# Mutating a nanobody against bacteriohemerythrin

The target is bacteriohemerythrin from Brachyspira: MDWSESYNTNNEHIDEQHKKLLNFINDIYSAIYEEDEDRVKNVFNMTLDYTKYHFADEEKLQKENADRYKKIKEHFEQHRSFENLVSKKISELNTSNNWKNTALDMANILSKWLIQHIGVWDKEFVKIAGI

The starting nanobody, numbered sequentially along its chain, is: EVQLVESGGGLVQAGGSLRLSCAASGSISSNSIMRWYRQAPGKQRELVASIIGDIYKKYVDSVKGRFTISRDNAENTLYLQMNSLKPEDTAVYYCWDEDLYTGSKKYWGQGTQVTVSS

The two are predicted to dock like this:
């Protein structure tokens, strides 16, 4: 996956974190291509850790702009739902007897979710908050 | 069980473009690895491009920047857009699919001829 200008929120800090998430997703696909099960598991865990960091940082920005941005509760719910989904999928990967199928399913979910979340939620937040 | 049928090959002048299609007879899962291979006369079949899931793409160095692999899940079709064609691209191009959902069964198409004239 290459970065697209359509993913830009026009907030440099948020965009750099989104680029790093995209790099983690590319590392997952690369590990699947190389059939490296241990690397796939490691990169998924690193991706989850960074996702939690990114969401916490973004949520702090949202709270600081609560006077203008009124969808904070719904936006946080999107973040918690995704974190729970990824955690559940990592557990499935660790016990799966078809790890490649499970890993690819997870990677596809991550990539689609990230693009949709940026386009629907993060761009709107940055625009409304004027940050 | 999946059957793969390639189309879109033909004769084209150097510098020209072609778009290959690979139609699948059955539903192709998003949990698949799809590839294009090619085989020139007297040479071994070689990997050209891979698409993993819907998004991750990898190319052999000789076609990077000229060829683009893509897939359309709604049409069950794999594509290879070939631009800036060179005589050394002349080969039979084969579609390949590995269905990870059904235990990594692998399927080959019958091939389509691409001929690039100088």
């Amino acid at each position: 996956m290459d970065w697209s200008e359509s993913y830009n929120t026009n907030n440099e800090h948020i965009d750099e974190q989104h680029k790093k998430l995209l790099n983690f997703i590319n590392d997952i696909y690369s590990a699947i291509y190389e059939e490296d099960e241990d690397r796939v598991k490691n990169v998924f865990n690193m991706t989850l850790d960074y996702t939690k960091y990114h969401f916490a940082d973004e949520e702090k920005l949202q709270k600081e702009n609560a006077d203008r941005y009124k969808k904070i509760k719904e936006h946080f719910e999107q973040h918690r739902s995704f974190e729970n989904l990824v955690s559940k999928k990592i557990s499935e990967l660790n016990t799966s007897n078809n790890w490649k199928n499970t890993a690819l399913d997870m990677a596809n979910i991550l990539s689609k979710w990230l693009i949709q979340h940026i386009g629907v939620w993060d761009k709107e937040f940055v625009k409304i908050a004027g940050i | 069980e999946v059957q793969l049928v390639e189309s879109g090959g033909g004769l084209v002048q150097a510098g020209g473009s072609l778009r290959l299609s690979c139609a699948a007879s059955g539903s192709i899962s998003s949990n698949s690895i799809m590839r294009w291979y090619r085989q020139a006369p007297g040479k071994q079949r070689e990997l050209v491009a891979s698409i993993i899931g819907d998004i991750y793409k990898k190319y052999v160095d000789s076609v990077k920047g000229r060829f683009t692999i893509s897939r359309d899940n709604a049409e069950n079709t794999l594509y290879l857009q070939m631009n800036s064609l060179k005589p050394e691209d002349t080969a039979v191009y084969y579609c390949w699919d590995e269905d990870l959902y059904t235990g990594s069964k692998k399927y080959w198409g019958q091939g389509t001829q691409v001929t690039v004239s100088s």

All structures and binding effects described here are predicted by computation, and none has been measured.

Step 1. Glu98→Leu, in the nanobody's CDR3, makes a much poorer predicted binder. In the starting design, which is our first template, Glu98 forms a salt bridge with the target's Lys100. Leucine has no charge to offer that lysine, and the mutant cannot be placed on the target with any confidence. The salt bridge is probably an important anchor, so the template keeps its glutamate.

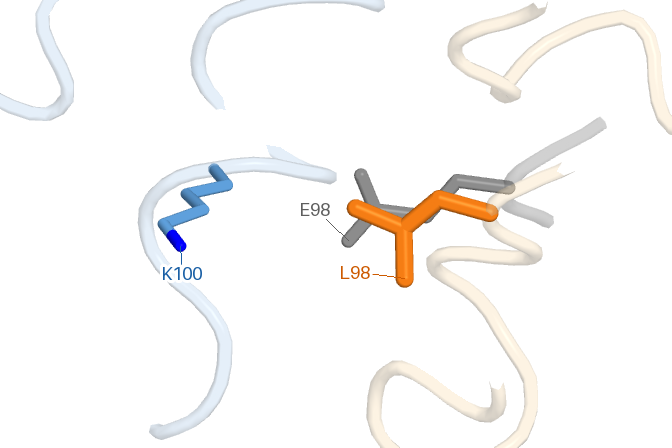
Glu98→Leu beside the target's Lys100, with the old side chain in gray, the new one in orange and target residues in blue. These views use one predicted model apiece and draw its polar contacts as dashes; the text follows the consensus of the predictions, so the two can differ.

Step 2. Tyr56→Phe, in CDR2, leaves predicted binding about the same. The tyrosine rests against the target's Tyr29 and Ser30, and phenylalanine does likewise. The two side chains differ only by a hydroxyl group, which suggests that the ring provides the useful contact and the hydroxyl adds little. With nothing gained, Tyr56 stays.

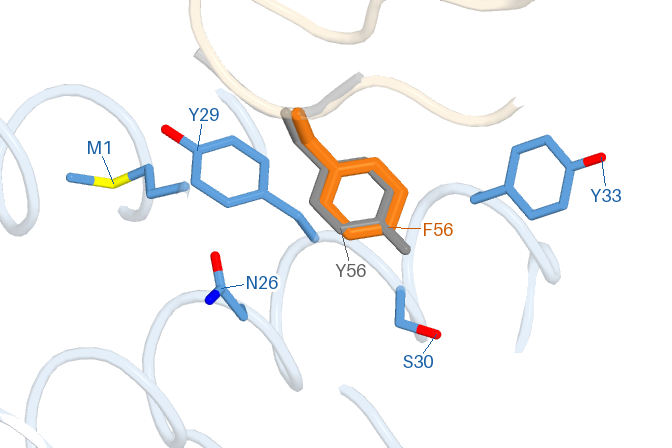
Tyr56→Phe with the target's Met1, Asn26, Tyr29, Ser30 and Tyr33.

Step 3. Ile52→Met, Tyr56→Ile and Lys58→Val in CDR2, together with Ser104→Tyr in CDR3, are computed to be strongly unfavorable. In the template, Ile52 sits against the target's Tyr29, Tyr33 and Leu104, Tyr56 meets Tyr29 and Ser30, and Lys58 lies along Tyr33. The nanobody's Ser104 only grazes the target's Lys100. No reliable complex emerges for the mutant. Reshaping so much of the surface facing the target's tyrosines may spoil the fit, but no single mutation can be blamed, and none is kept.

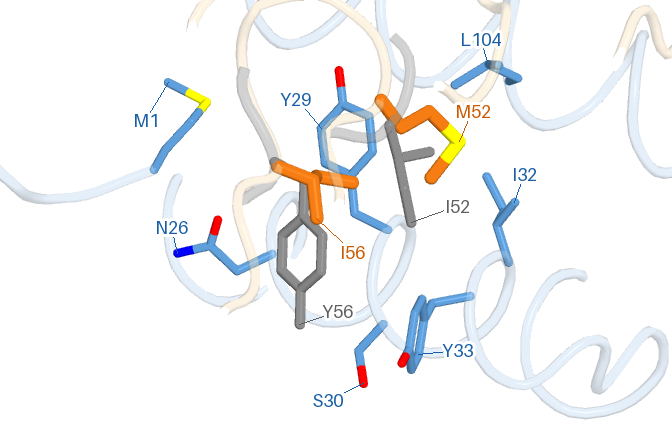
Ile52→Met and Tyr56→Ile laid onto the template's pose, near target residues including Tyr29, Ser30, Tyr33 and Leu104.

Step 4. With Ile55→Arg in CDR2, the nanobody is predicted to bind far worse. Isoleucine makes a nonpolar contact with the target's Met1, while the arginine mutant has no dependable binding geometry. A long, charged side chain is a poor partner for methionine, and it may also be repelled by the target's nearby Lys112. The template is unchanged.

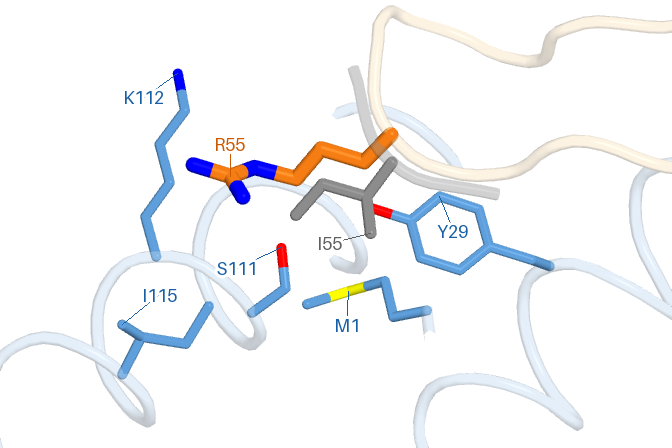
Ile55→Arg with the target's Met1, Tyr29, Ser111, Lys112 and Ile115.

Step 5. Tyr101→Pro, in CDR3, gives a much better predicted binder. The tyrosine only brushes the target's Asn98 and Asn101, whereas proline settles against Asn101. Elsewhere, a backbone hydrogen bond from the nanobody's Ser30 to the target's Asn108 disappears. So small a change in contacts hardly explains so large a gain. One possibility is that proline, whose ring restricts the backbone, holds CDR3 in a shape that suits the target. This design becomes the template.

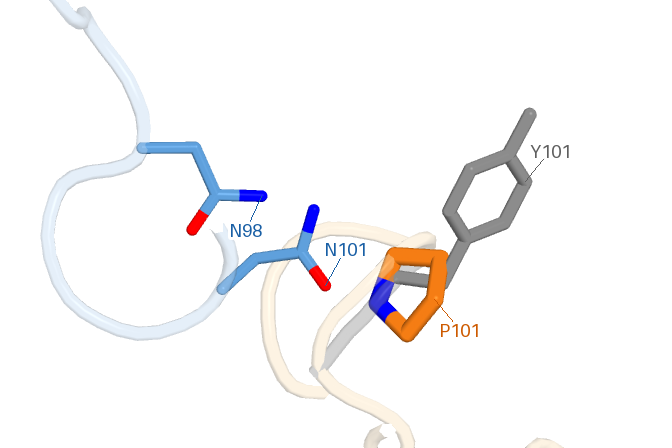
Tyr101→Pro beside the target's Asn98 and Asn101.

Step 6. Ser30→Gly, Ser32→Asn and Arg35→Lys in the CDR1 region, combined with Ile52→Val in CDR2, are computed to be favorable. The nanobody's position 30 has no lasting contact before or after, and its position 32 remains at the fringe of the target's Leu104. Lys35 lightly touches the target's Tyr33, which the arginine did not. Val52 retains isoleucine's contacts with Tyr29, Tyr33 and Leu104, and the nanobody's unchanged Ser50 gains a hydrogen bond to Tyr33. That bond may help, but the credit cannot be divided among the mutations. All four enter the template.

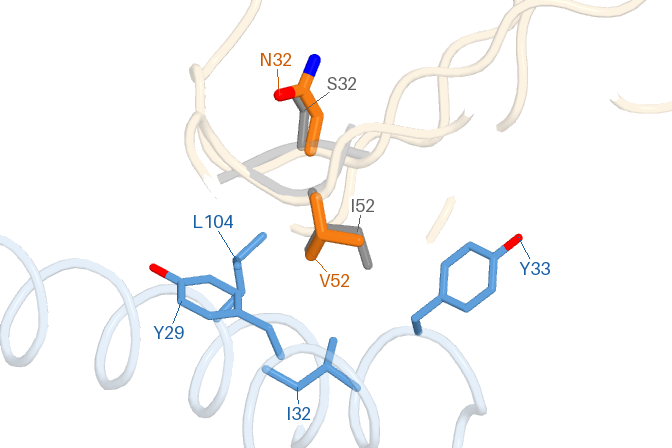
Ile52→Val and Ser32→Asn with the target's Tyr29, Ile32, Tyr33 and Leu104.

Step 7. Val52→Leu yields a better predicted binder. Leucine keeps the contacts with the target's Tyr29, Tyr33 and Leu104 and also reaches Ile32, so its extra length appears to fill this hydrophobic patch more completely. Other parts of the interface adjust too. The nanobody's Asn31 gains a hydrogen bond to the backbone of the target's Asp105, and Ile55 comes against the target's Ser111 and Lys112. Meanwhile, Ser50 loses its bond to Tyr33, and Tyr56 leaves the target's Ser30. Leu52 is carried forward in the new template.

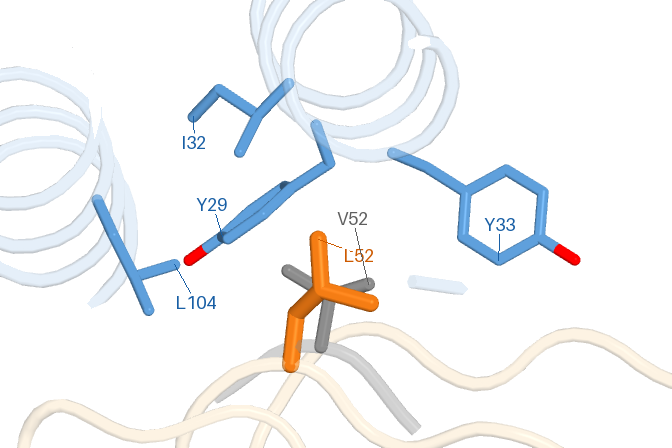
Val52→Leu among the target's Tyr29, Ile32, Tyr33 and Leu104.

Step 8. Leu100→Phe, in CDR3, is predicted to bind much worse. The leucine lies against the target's Lys100, Asn101 and Leu104 and makes a backbone hydrogen bond to the target's Asn98. Phenylalanine retains Lys100 and Leu104 but loses both Asn101 and the hydrogen bond, and the nanobody's Asn31 slips off Leu104. Being hydrophobic is evidently not enough here: the flat ring seems to seat the loop differently. The template keeps Leu100.

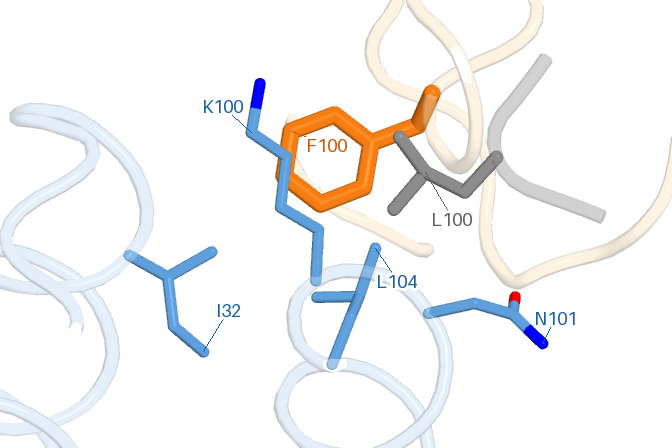
Leu100→Phe with the target's Ile32, Lys100, Asn101 and Leu104.

Step 9. Together, Asn32→Ser, Ile55→Phe, Lys58→Asn and Pro101→Arg make a far poorer predicted binder. Ser32 still skims the target's Leu104, and Asn58 still meets Tyr33. Phe55 keeps isoleucine's contacts with the target's Met1, Tyr29, Ser111 and Lys112 but misses Asn108. Arg101 stays against the target's Asn101 and adds a backbone hydrogen bond to Asn98, while the nanobody's Ile33 and Tyr56 gain contacts around the target's Tyr33. However, the nanobody's Asn31 loses its hydrogen bonds to the backbone of Asn101 and Asp105. That loss, or the removal of the proline, may outweigh the additions. The set is discarded.

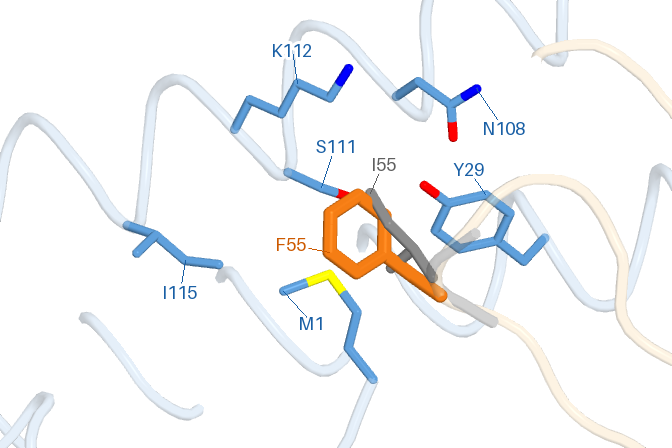
Ile55→Phe with the target's Met1, Tyr29, Asn108, Ser111, Lys112 and Ile115.

Step 10. Gly103→Asn, in CDR3, is computed to be roughly neutral. Both residues make only glancing contact with the target's Asn98. This position seems to lie at the rim of the interface, where a small polar side chain fits without finding a useful partner. The template retains glycine.

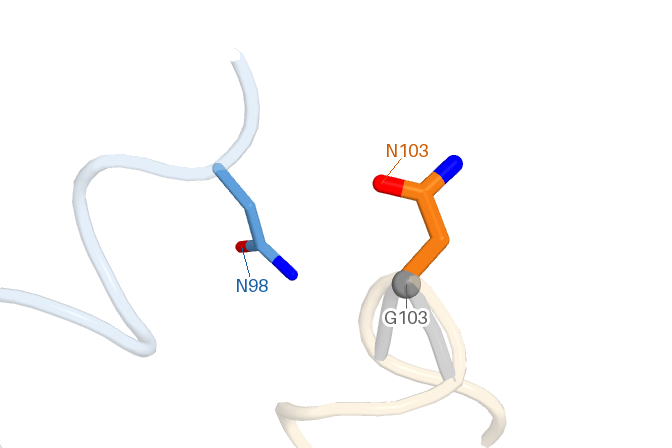
Gly103→Asn near the target's Asn98.

Step 11. The combination of Lys35→Trp, Leu52→Trp, Ile55→Trp and Lys58→Gln is predicted to bind far worse, and it docks differently. Trp52 abandons the patch around the target's Tyr29 and Tyr33 for Ile109, Lys112 and Trp113, while Trp55 has no steady partner. Trp35 moves from the edge of Tyr33 to the target's Gly119. Gln58 also leaves Tyr33, hydrogen bonding to the target's Gln78 and Trp121 and touching Val120. The tryptophans are plausibly too bulky together for the original site, and the new contacts do not compensate. The template stands.

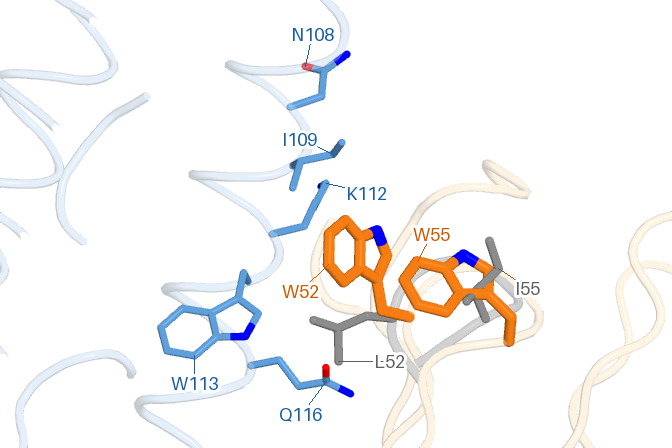
Leu52→Trp and Ile55→Trp, with the old binder laid onto the new pose near the target's Asn108, Ile109, Lys112, Trp113 and Gln116.

Step 12. Leu52→Tyr is computed to be highly unfavorable. Leucine nestles among the target's Tyr29, Ile32, Tyr33 and Leu104, but with tyrosine the model finds no convincing way to dock. An aromatic ring might seem a natural partner for the target's tyrosines, yet this space probably cannot accommodate its bulk and polar tip. Leu52 remains.

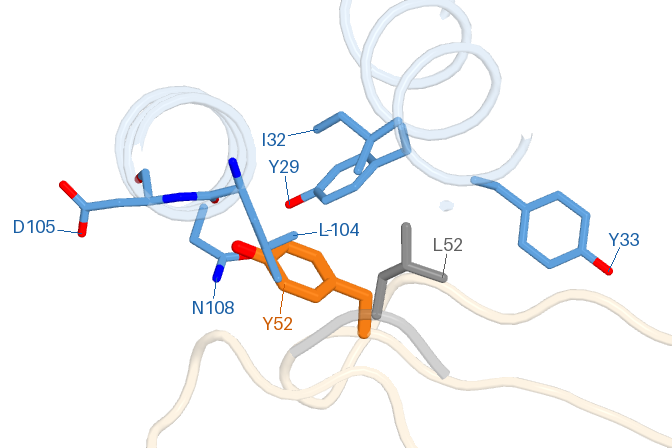
Leu52→Tyr laid onto the template's pose, with target residues including Tyr29, Ile32, Tyr33 and Leu104.

Step 13. Leu100→Glu produces a much poorer predicted binder. Although the target's Lys100 is close by, glutamate forms no salt bridge with it. It gives up leucine's close contacts and backbone hydrogen bond, and merely grazes the target's Asn98 and Asn101. The nanobody's Asn31 also loses its hydrogen bonds to the target's Asn101 and Asp105. A charge seems ill suited to a spot lined by Leu104 and the hydrocarbon stem of a lysine, and the disturbance spreads to CDR1. The mutation is dropped.

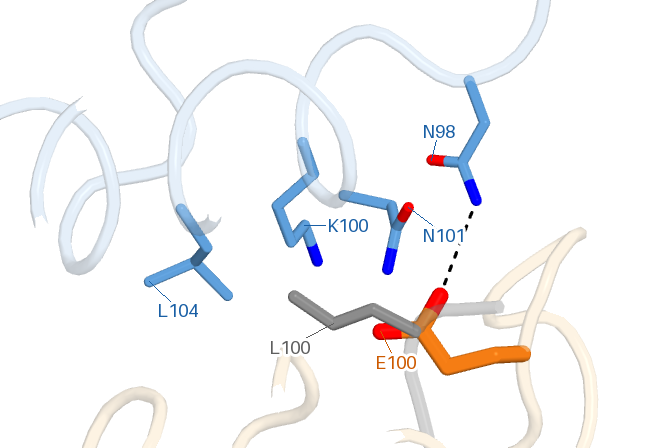
Leu100→Glu with the target's Asn98, Lys100, Asn101 and Leu104.

Step 14. With Leu100→Trp, the nanobody is predicted to bind worse, though the penalty is smaller than with phenylalanine or glutamate. Tryptophan preserves leucine's contacts, including the backbone hydrogen bond to the target's Asn98, and extends to the target's Ile32. The nanobody's Ile33 and Ser50 pick up the target's Tyr33, and Tyr56 regains the target's Ser30. In exchange, Asn31 loses its bond to the Asp105 backbone and Ile55 loses Ser111. The large ring may tilt the nanobody away from that side of the site, despite the added contacts. Leucine stays in the template.

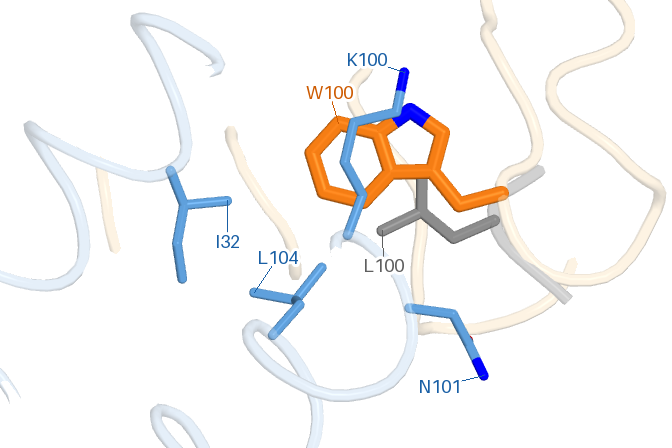
Leu100→Trp with the target's Ile32, Lys100, Asn101 and Leu104.

Step 15. Ser50→Leu, Ile55→Thr, Leu100→His and Gly103→Gln are together computed to be very unfavorable, and the mutant's placement is uncertain. Ser50 and Gly103 have only marginal contacts in the template, with the target's Tyr33 and Asn98 respectively. Ile55 and Leu100 are well embedded, the former around the target's Met1 and Tyr29 and the latter beside Lys100 and Leu104. Making both more polar is a likely cause, although this step cannot separate the effects. None of the mutations is retained.

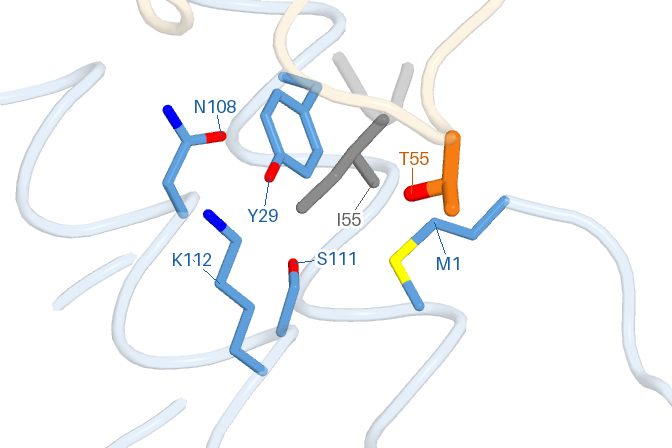
Ile55→Thr laid onto the template's pose, with the target's Met1, Tyr29, Asn108, Ser111 and Lys112.

Step 16. A design carrying Asn31→Ile, Leu52→Ile, Lys58→Val and Pro101→Lys is a far poorer predicted binder. It yields no trustworthy complex, so only the old contacts can guide us. Isoleucine cannot reproduce the side-chain hydrogen bonding of Asn31, which engages the target's Asn101 and Asp105. The other mutations reshape the residue in the hydrophobic patch, shorten the one along the target's Tyr33, and remove the proline beside Asn101. Any of these could contribute, and the template is left as it is.

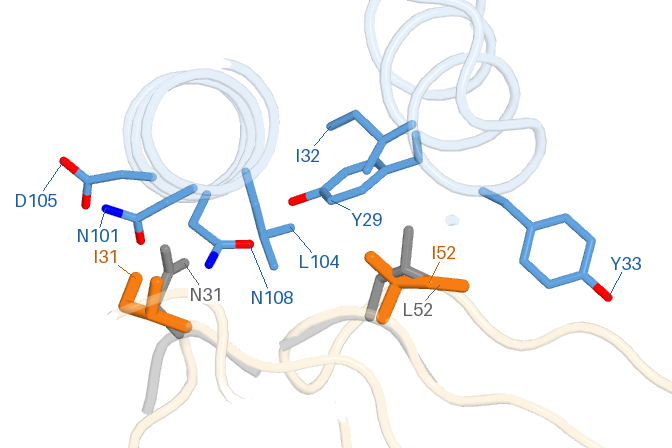
Asn31→Ile and Leu52→Ile with target residues including Tyr29, Tyr33, Asn101, Leu104 and Asp105.

Step 17. Leu100→Gln is predicted to bind much worse. Glutamine keeps the backbone hydrogen bond to the target's Asn98 and the contact with Asn101, but lets go of Lys100 and Leu104. The neighboring Pro101 of the nanobody also loses its hold on Asn101. Since glutamine is uncharged and close to leucine in size, the result suggests that nonpolar contact matters here and that the hydrogen bond alone is insufficient. The template keeps Leu100.

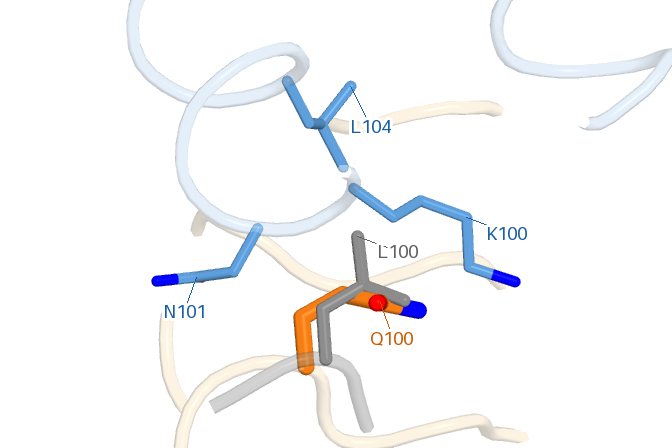
Leu100→Gln with the target's Lys100, Asn101 and Leu104.

Step 18. Asn31→Ile, Asn32→Ser, Ile55→Val and Pro101→Lys are jointly computed to be strongly unfavorable. Ile31 lies against the target's Asn101, Leu104 and Asp105 but makes none of asparagine's hydrogen bonds. Ser32 remains peripheral to Leu104. The shorter Val55 holds the target's Met1 and Tyr29 but falls short of Asn108, Ser111 and Lys112, and Lys101 only brushes the target's Asn101. All three loops lose something, so the decline may be cumulative. These mutations are not adopted.

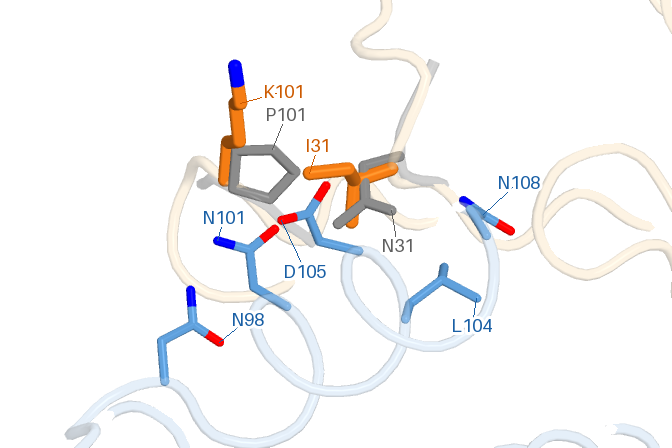
Asn31→Ile and Pro101→Lys with the target's Asn98, Asn101, Leu104, Asp105 and Asn108.

The best design overall is the template from step 7, a much better predicted binder than the starting nanobody, with a confidently modelled interface. It carries Ser30→Gly, Ser32→Asn, Arg35→Lys, Ile52→Leu and Tyr101→Pro.

Its sequence is: EVQLVESGGGLVQAGGSLRLSCAASGSISGNNIMKWYRQAPGKQRELVASILGDIYKKYVDSVKGRFTISRDNAENTLYLQMNSLKPEDTAVYYCWDEDLPTGSKKYWGQGTQVTVSS

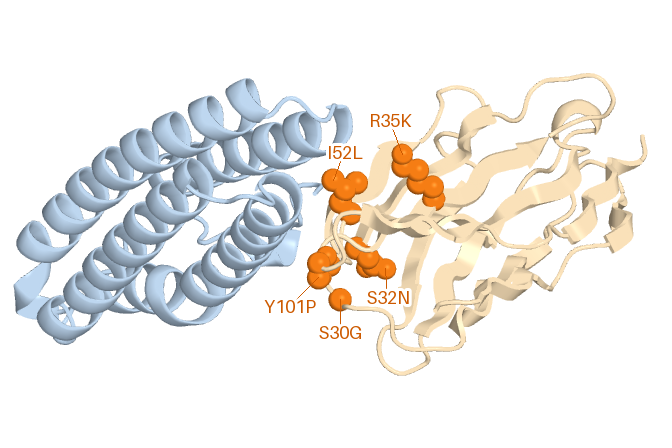
The final complex, with the target in pale blue, the nanobody in pale orange and the side chains that differ from the start as orange spheres.

On this largely helical site, the predictions favor medium-sized aliphatic side chains at the nanobody's positions 52, 55 and 100. Leu52 fits the patch formed by the target's Tyr29, Ile32, Tyr33 and Leu104. Ile55 spans the target's Met1, Tyr29, Asn108, Ser111 and Lys112. Leu100 covers the target's Lys100, Asn101 and Leu104 while its backbone bonds to Asn98. Next to it, proline is strongly preferred to tyrosine at the nanobody's position 101.

Polar contacts surround this core. The nanobody's Glu98 pairs with the target's Lys100 and appears important even though the like-charged Glu35 of the target is close. The nanobody's Asn31 hydrogen bonds to the target's Asn101 and Asp105, Asp54 forms a salt bridge with Lys112, and Lys58 lies along Tyr33. These look worth preserving, though Asp54 is never mutated and the other two change only in combination. Position 56 accepts tyrosine or phenylalanine against the target's Tyr29, and position 103 tolerates asparagine.

The predictions argue against large aromatic rings at the nanobody's positions 52 and 100, polar or charged residues at 100, arginine at 55, and trading the acid at 98 for leucine. Above all, they favor a snug fit that keeps the surrounding hydrogen bonds and salt bridges intact over extra contacts gained at their expense.